# Mutating a minibinder against a putative signaling protein from Clostridium sp.

Target sequence: MGRGNVHVAVNISPRQLMAEDFVDIVRTSIEDAGIDPGQIQLEITESVLIESMEDSVRKLSQLRSLGVTLSLDDFGTGYSSLTYLRTLPVDILKIDKSFIDRIHDDVIQLQMVGSIIDLGHTLGLSIVAEGVETKEQLRLLTHFKCDCIQGYIFSRPMSEQDAIDFLASDRI

Starting binder sequence: MRVRIPVPVPVRDEDGEIEWIPELLTFELDDDEDDIAADWARVMRLFKRMQEAARRRVEAARRRR

Predicted complex (target, then binder):
Amino acid sequence: MGRGNVHVAVNISPRQLMAEDFVDIVRTSIEDAGIDPGQIQLEITESVLIESMEDSVRKLSQLRSLGVTLSLDDFGTGYSSLTYLRTLPVDILKIDKSFIDRIHDDVIQLQMVGSIIDLGHTLGLSIVAEGVETKEQLRLLTHFKCDCIQGYIFSRPMSEQDAIDFLASDRI
Amino acid sequence: MRVRIPVPVPVRDEDGEIEWIPELLTFELDDDEDDIAADWARVMRLFKRMQEAARRRVEAARRRR
């Protein structure tokens, strides 16, 4: 998030991705709302892909051609295969908070994160680090050229009204 | 359905300077298993409301400078 424009990231469930009309639903929803597709990010996890890789890749490619951004979420928290990562039509790789928590005092963890960032860039992906809480974490991720760094003030879901109240307040 | 919206939030560093970083607002919306289109319409409405609220916050912060 470096541009100041607000975007929305929505997770896609396996049930949604398997629906034959899902791409049309997303297209129609964006059109009816008058929203710029470039402000929409669809998040997938590896588990979404396991049920039917070829069909999933096709639908993800169709979604991407609508102009939306695709991200692979929670990377590093489960079984990850680099072989299929190369074939996925995604734009963003999100590094889970659990990888970020320990980079300040675990040299192997830091090197692993740096290697993931380098790999993502080799594959043409933008890298987002989630859950950055400290200045040291920010400095280390910036050194490895992480593309976007997101904080962690709100770790749990909130109501729409609470979010509106927060945004209307001056609280930091 | 989990919906996440990064909004810019000012953070004061040790030198007293303000730095804007994105923070994630997270929402859990109920899913209708039989009506994906309705679910997505709700997401779009939520996003438009949050987008406007975030714009107002940034504008208000600029005026305070």

All structures and binding effects described here were computed, and only experiments could confirm them.

## 1. Pro10 to Ile, Ala53 to Asn

Binder Pro10, in the first strand, lay against target Ile172, and the helix residue Ala53 against target Leu167. The mutant was a poorer predicted binder than the starting design. Neither new residue kept a steady contact, and binder Val7 and Val9 also lost nonpolar partners. Reduced packing may explain the decline.

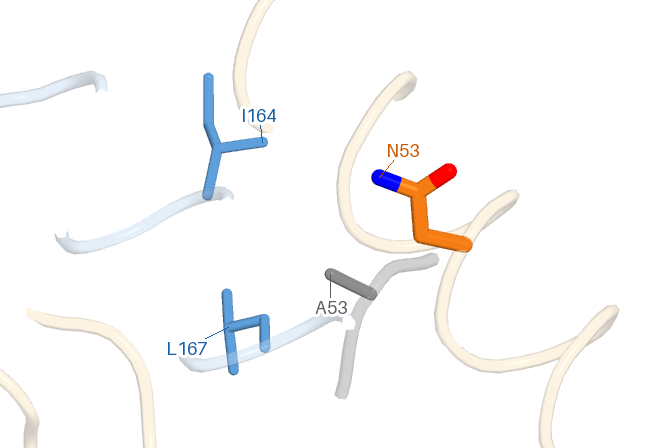
Ala53 to Asn near target Ile164 and Leu167, with the old side chain gray, the new one orange and target residues blue. Here and below, any dashes link polar atoms that lie close in one sampled model; the discussion ignores those that don't recur across predictions.

## 2. Arg4 to Gly, Arg64 to Lys

Binder Arg4 paired its backbone with target Ala9 and formed salt bridges with target Glu43, Asp73 and Glu130, although it sat near the like-charged Lys94. Binder Arg64 bridged to target Asp170. Predicted binding was about the same, and the starting design remained the running best. The pose shifted and these salt bridges vanished, but Gly4 kept the backbone hydrogen bond, suggesting that these side-chain charges were dispensable.

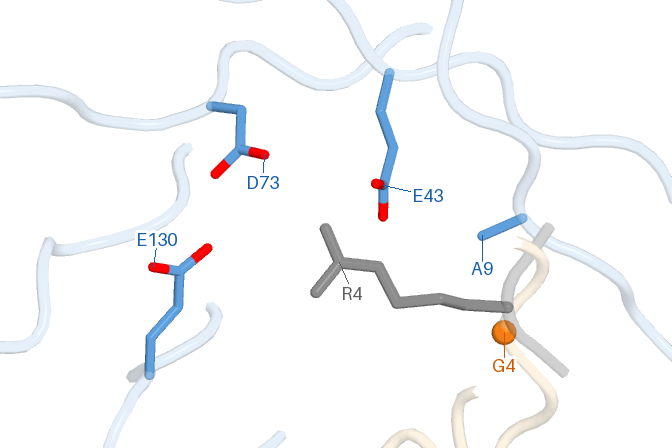
Arg4 to Gly, with target Ala9, Glu43, Asp73 and Glu130.

## 3. Pro6 to Tyr, Gln51 to Ser

Binder Pro6 rested on target His7, while Gln51 touched target Val6 and hydrogen-bonded to target Gln39. Predicted affinity hardly moved, and neither mutation was kept. Tyr6, which has the backbone NH that proline lacks, paired with His7 and also bonded to target Gln150. Ser51 lost the Gln39 bond, so gains and losses may have cancelled.

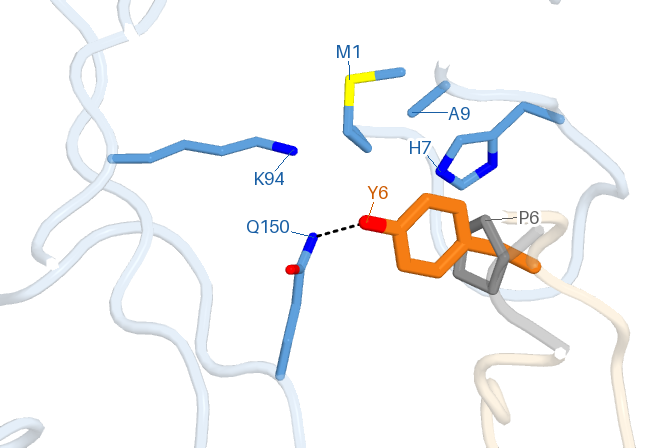
Pro6 to Tyr, with target His7 and Gln150 among the neighbors.

## 4. Ala41 to His, Phe47 to Tyr

In the binder's helix, Ala41 grazed target Ser29, and Phe47 nestled among target Val6, His7, Val8, Ile35 and Gln39. This mutant was predicted to bind better and became the running best. His41 made only glancing contact, while Tyr47 stayed against Val8 and Ile35 and hydrogen-bonded to Gln39. A ring tipped with a hydroxyl plausibly suits this partly polar site, though neither mutation was tested alone.

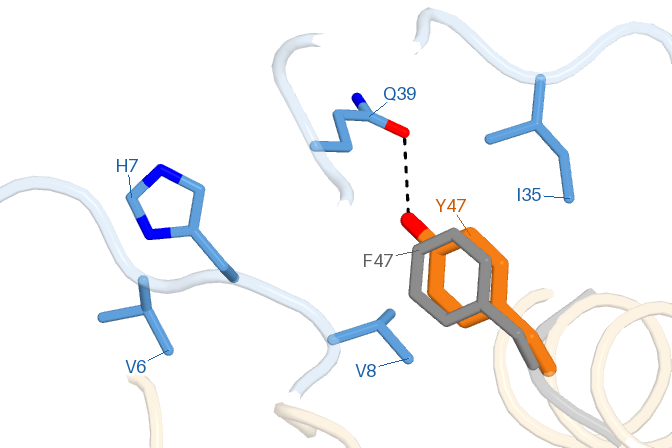
Phe47 to Tyr, with target Val6, His7, Val8, Ile35 and Gln39.

## 5. Glu23 to Trp, Phe27 to Asp

In the binder's second strand, Glu23 touched target Ile153 and Phe154, and Phe27 touched target Ser159 and Ala163. Predicted binding was weaker, so the mutant was dropped. The pose moved, bringing Trp23 to target His7 and Asp27 to target Pro157. Either the added bulk or the exchange of a nonpolar ring for a charge could have unsettled the strand.

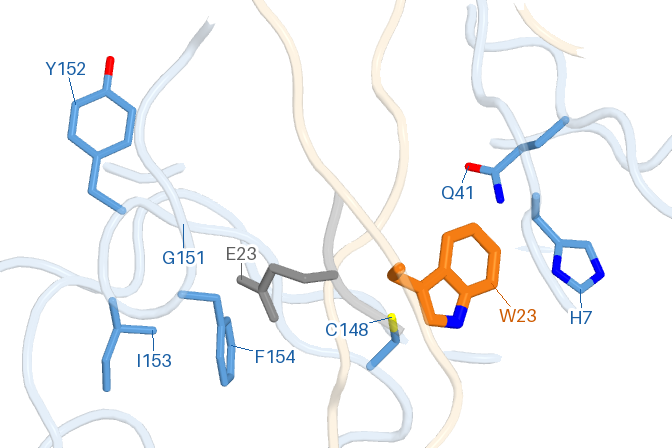
Glu23 to Trp, with target His7, Ile153 and Phe154 among the neighbors.

## 6. Arg2 to Pro, His41 to Ala

Binder Arg2 hydrogen-bonded through its backbone to target Asn11 and formed salt bridges with target Glu43 and Asp73. Binder His41 skimmed target Ser29 and Asp32. Predicted affinity fell, and both mutations were discarded. In a shifted pose, Pro2 retained only part of the bonding to Asn11 and no salt bridges, while Ala41 still brushed Ser29. Losing the charge beside an acidic patch is a plausible cause, but the return to Ala41 may also have mattered.

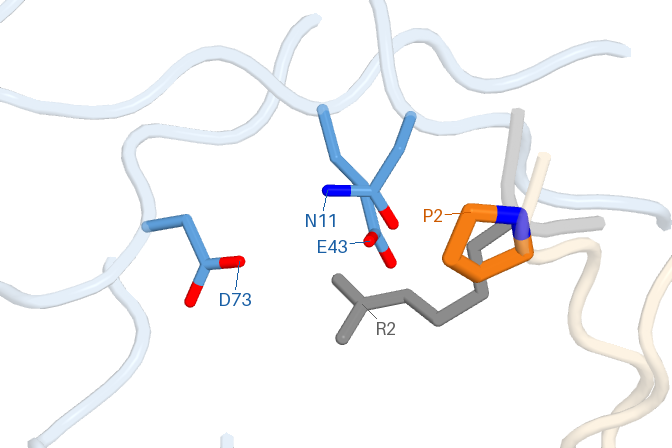
Arg2 to Pro, with target Asn11, Glu43 and Asp73.

## 7. Arg2 to Leu, Trp40 to Tyr

Binder Arg2 engaged target Asn11, Glu43 and Asp73, and Trp40 sat in a nonpolar pocket formed by target Val10, Phe22, Ile25, Val26 and Leu42. The result was a poorer predicted binder, and the running best stood. Leu2 lost both the hydrogen bonds and the salt bridges. Tyr40 gained a bond to target Gln16 but no longer reached Leu42, so the smaller ring may have filled the pocket less well.

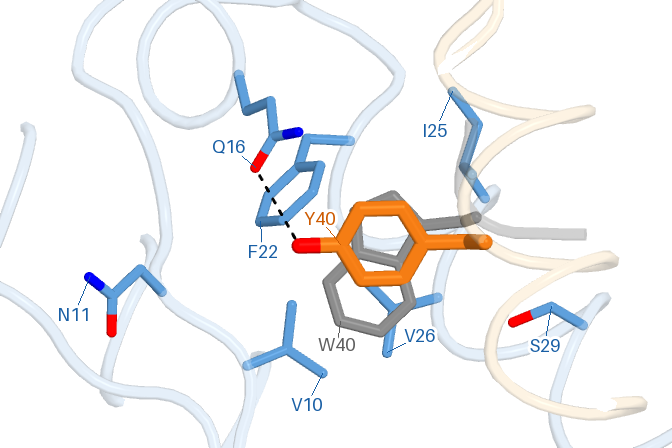
Trp40 to Tyr, with target Val10, Gln16, Phe22, Ile25 and Val26.

## 8. Glu23 to Leu, Ile36 to Asp

Binder Glu23 lay on target Ile153 and Phe154, while Ile36 covered target Gln16, Phe22 and Ile25 beside the Trp40 pocket. Predicted binding was far weaker, and the mutant was set aside. Leu23 still found nonpolar partners in target Ile149 and Phe154. Asp36 gave up its packing for a salt bridge with target Arg15, probably a poor exchange at a hydrophobic patch, though Leu23 may have contributed.

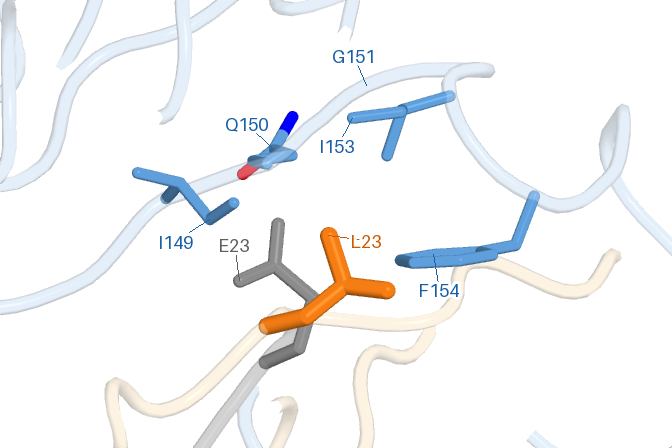
Glu23 to Leu, with the old binder laid onto the new pose near target Ile149, Ile153 and Phe154.

## 9. Leu24 to Ile, Arg57 to Lys

Binder Leu24 touched target Val6, and Arg57 leaned on target Leu167 while bonding to the backbone of target Arg171. The mutant was predicted to bind about as well as the running best and was not adopted. Ile24 only brushed the target. Lys57 stayed on Leu167 and bonded to the backbones of target Leu167 and Ser169, apparently doing much the same job as arginine.

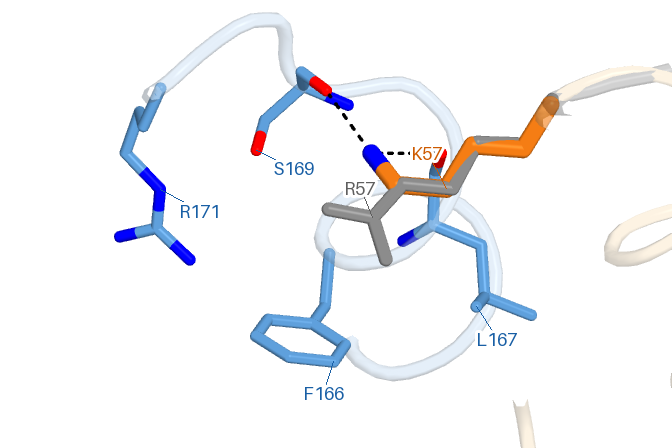
Arg57 to Lys, with target Phe166, Leu167, Ser169 and Arg171.

## 10. Pro6 to Thr, Trp20 to Tyr

Binder Pro6 lay along target Val6, His7 and Val8, whereas Trp20 had no lasting target contact. Predicted affinity rose, making this the running best. Thr6 formed a backbone hydrogen bond with His7, and Tyr20 remained free of the target. Binder Tyr47 switched its hydrogen bond from target Gln39 to the Val6 backbone. Threonine favors strands and may have improved the pairing, but Tyr6 had made the same bond without a net gain, and Tyr20 could have helped.

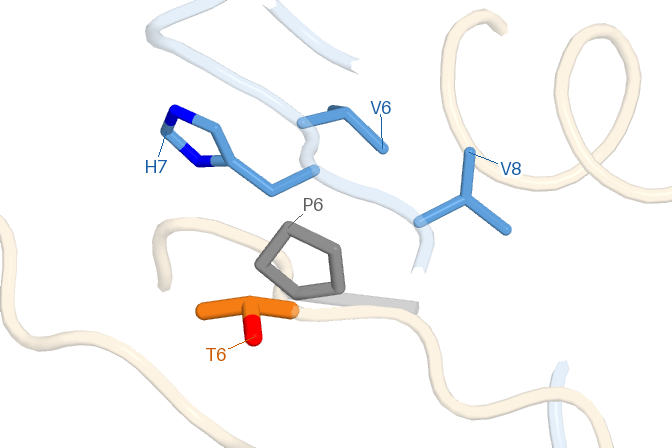
Pro6 to Thr, with target Val6, His7 and Val8.

## 11. Leu24 to Ile, Trp40 to Thr

Binder Leu24 just reached target Phe154, while Trp40 filled the pocket lined by target Val10, Ile12, Phe22, Ile25, Val26, Ser29 and Leu42. This mutant was predicted to bind far worse and was abandoned. Ile24 touched target Ile153, and Thr40 retained only Ile25. Since Ile24 had been tolerated in mutant 9, the emptied pocket is the likelier explanation.

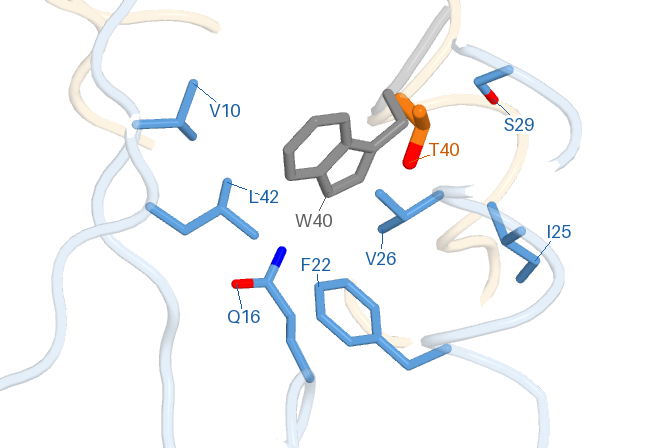
Trp40 to Thr, with target Val10, Phe22, Ile25, Val26 and Leu42.

## 12. Tyr47 to Arg, Gln51 to Pro

Binder Tyr47 bonded to the backbone of target Val6 and packed among target His7, Val8, Ile35 and Gln39. Gln51, a helical turn away, touched Val6. Predicted affinity fell sharply, leaving the running best unchanged. Arg47 bonded to Gln39 but lost Val6 and His7, and Pro51 made little contact. A charge in a largely nonpolar site and a proline within a helix could each be costly.

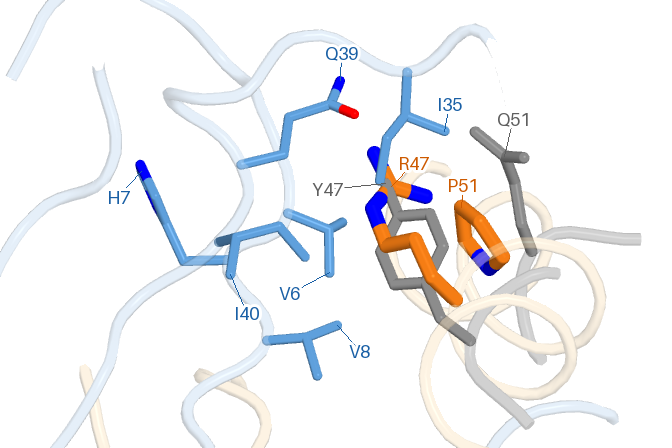
Tyr47 to Arg and Gln51 to Pro, with target Val6, His7, Val8, Ile35, Gln39 and Ile40.

## 13. Arg12 to Leu, Phe27 to Leu

Binder Arg12 had no steady partner on the target, and Phe27 spanned target Met158, Ser159, Glu160 and Ala163. The mutant was a poorer predicted binder and was not kept. Leu12 also stayed clear of the target, while Leu27 held only Ala163. Position 27 may need the breadth of a ring as well as nonpolar character.

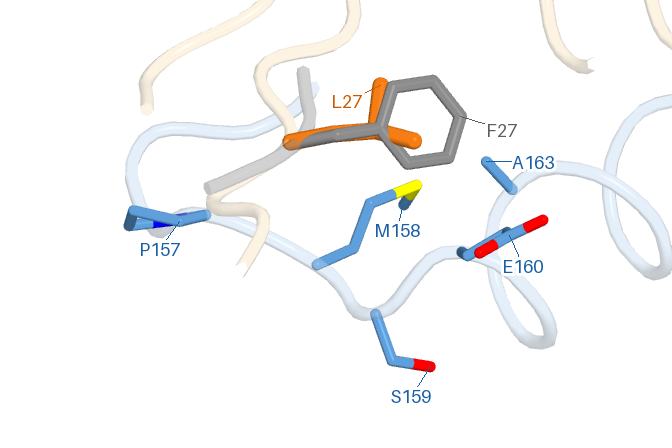
Phe27 to Leu, with target residues Pro157 to Glu160 and Ala163.

## 14. Pro8 to Asn, Met50 to Val

Binder Pro8 rested on target Gly4 and Asn5, and Met50 on target Ala163 and Ile164. Predicted binding was essentially unchanged, so the running best stayed. Asn8 added a backbone hydrogen bond with Asn5, while the shorter Val50 barely reached the target. The effects may have offset each other, or both may have been small.

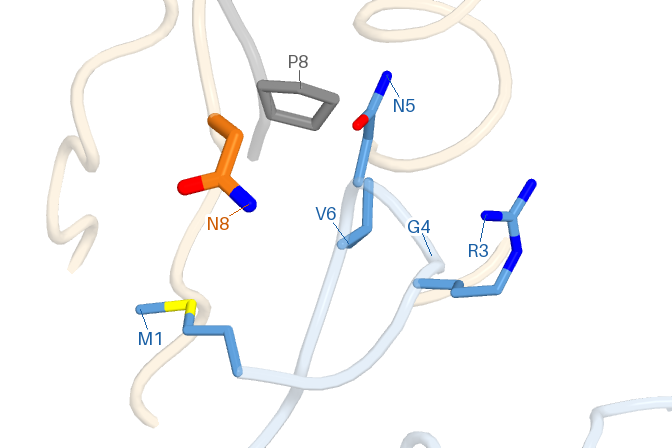
Pro8 to Asn, with target Arg3, Gly4, Asn5 and Val6.

## 15. Phe27 to Thr, Asp39 to Glu

Binder Phe27 covered target Met158 to Glu160 and Ala163, while Asp39 skimmed target Gln16. A much poorer predicted binder resulted, and it was discarded. Thr27 kept only faint contacts, Glu39 had no steady ones, and binder Leu25 and Glu28 lost packing. This again suggested a need for a large ring at position 27, although Phe27 was never changed alone.

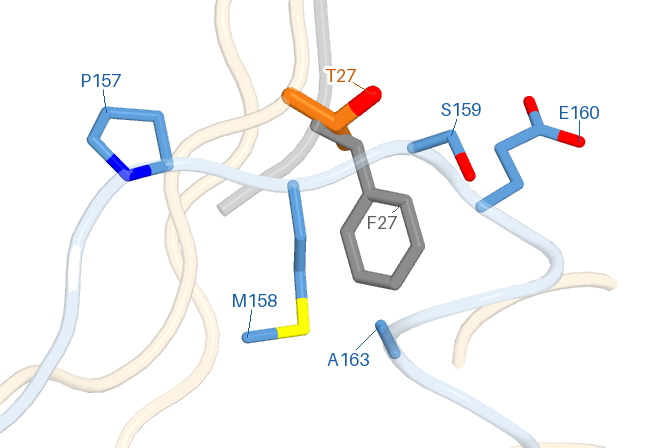
Phe27 to Thr, with target residues Pro157 to Glu160 and Ala163.

## 16. Asp31 to Glu, Arg62 to Glu

Neither binder Asp31, in a loop, nor Arg62, near the helix end, had a steady target contact. Predicted binding was stronger, and the mutant became the running best. Glu31 formed a salt bridge with target Arg15, and Glu62 formed one with target Arg3. Longer reach at one site and reversed charge at the other probably suited these arginines, though their shares cannot be separated.

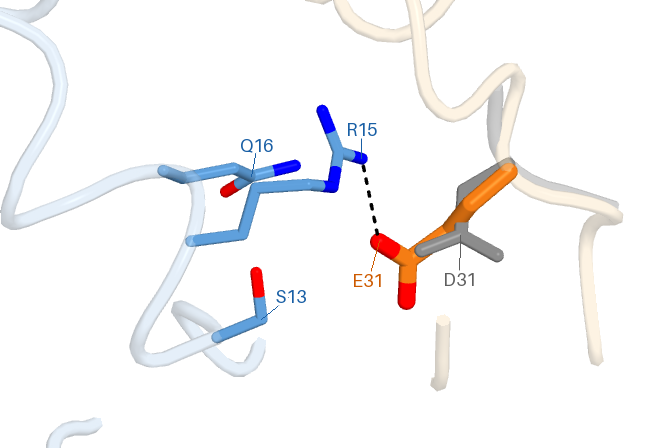
Asp31 to Glu, with target Ser13, Arg15 and Gln16.

## 17. Val43 to Leu, Ala53 to Gln

Binder Val43 lightly touched target Val8 and Val10, and Ala53 sat against target Leu167. Predicted affinity dropped steeply, and neither mutation was retained. Leu43 packed against Val10, and Gln53 against target Leu167 and Ala168, so the local contacts do not explain the drop. Binder Glu23, Thr26 and Glu28 lost packing, hinting that the extra bulk displaced the second strand.

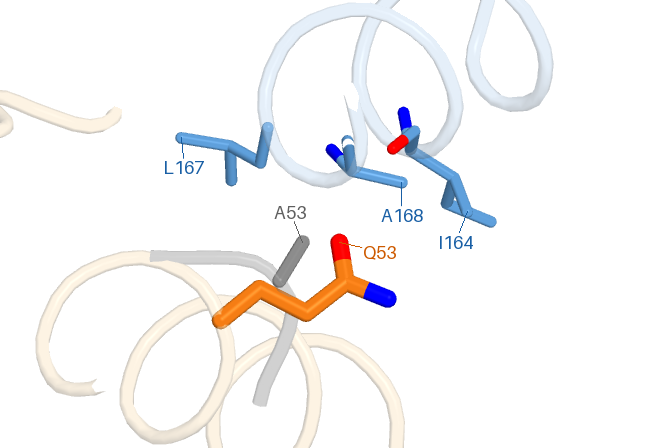
Ala53 to Gln, with target Ile164, Leu167 and Ala168.

## 18. Leu24 to Ile, Met50 to Glu

Binder Leu24 grazed target Phe154, and Met50 lay against target Ala163 and Ile164. The mutant was predicted to bind better, and both mutations were kept. Neither new residue made a steady target contact, and binder Val7, Glu23 and Leu25 lost packing. The contacts therefore do not account for the gain.

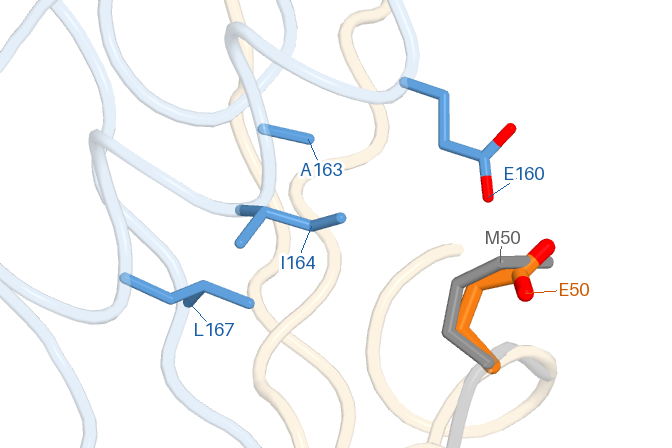
Met50 to Glu, with target Glu160, Ala163, Ile164 and Leu167.

## The final design

Mutant 18 was the best overall, a far better predicted binder than the starting design, with a confidently modelled interface. It carried Thr6, Tyr20, Ile24, Glu31, His41, Tyr47, Glu50 and Glu62.

Final binder sequence: MRVRITVPVPVRDEDGEIEYIPEILTFELDEDEDDIAADWHRVMRLYKREQEAARRRVEAAERRR

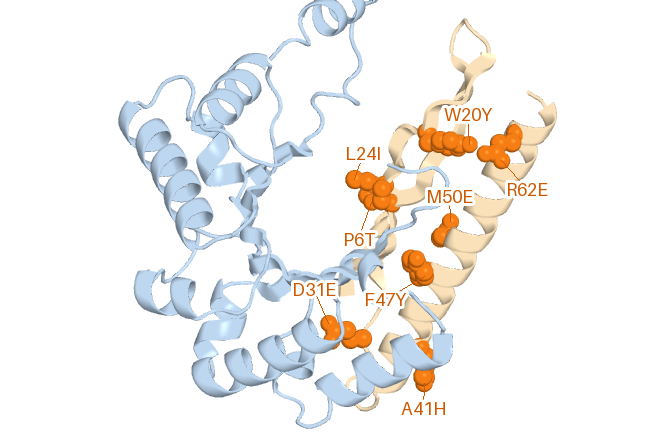
The whole final complex, with the target pale blue, the binder pale orange and side chains that differ from the start as orange spheres.

## What this target wants from a binder

The predictions favor a binder strand that pairs with the target's strand, through backbone bonds from binder positions 2, 4 and 6 to target Asn11, Ala9 and His7. They favor arginine at position 2, beside target Glu43 and Asp73, and threonine at position 6. The Arg4 side chain appeared less important.

On the binder's helix, they favor a nonpolar face: Ile36 against target Phe22 and Ile25, the large Trp40 in the adjoining pocket, and Met44 near target Ala33 and Ile35. Tyr47 completed this face, packing on target Val8 and Ile35 while bonding to the Val6 backbone.

At the edges, they favor glutamate at binder positions 31 and 62. In the final model Glu62 still paired with target Arg3, while Glu31 hydrogen-bonded to target Ser13. Binder Phe27 and the small Ala53 also seem worth keeping: every mutant replacing them had weaker predicted binding, although neither held a steady target contact in the final model.

The predictions argue against shrinking binder Trp40, placing charge at positions 36 or 47, putting proline in the helix, or adding bulk at positions 43 and 53. Because the mutations came in pairs, each of these preferences remains an inference.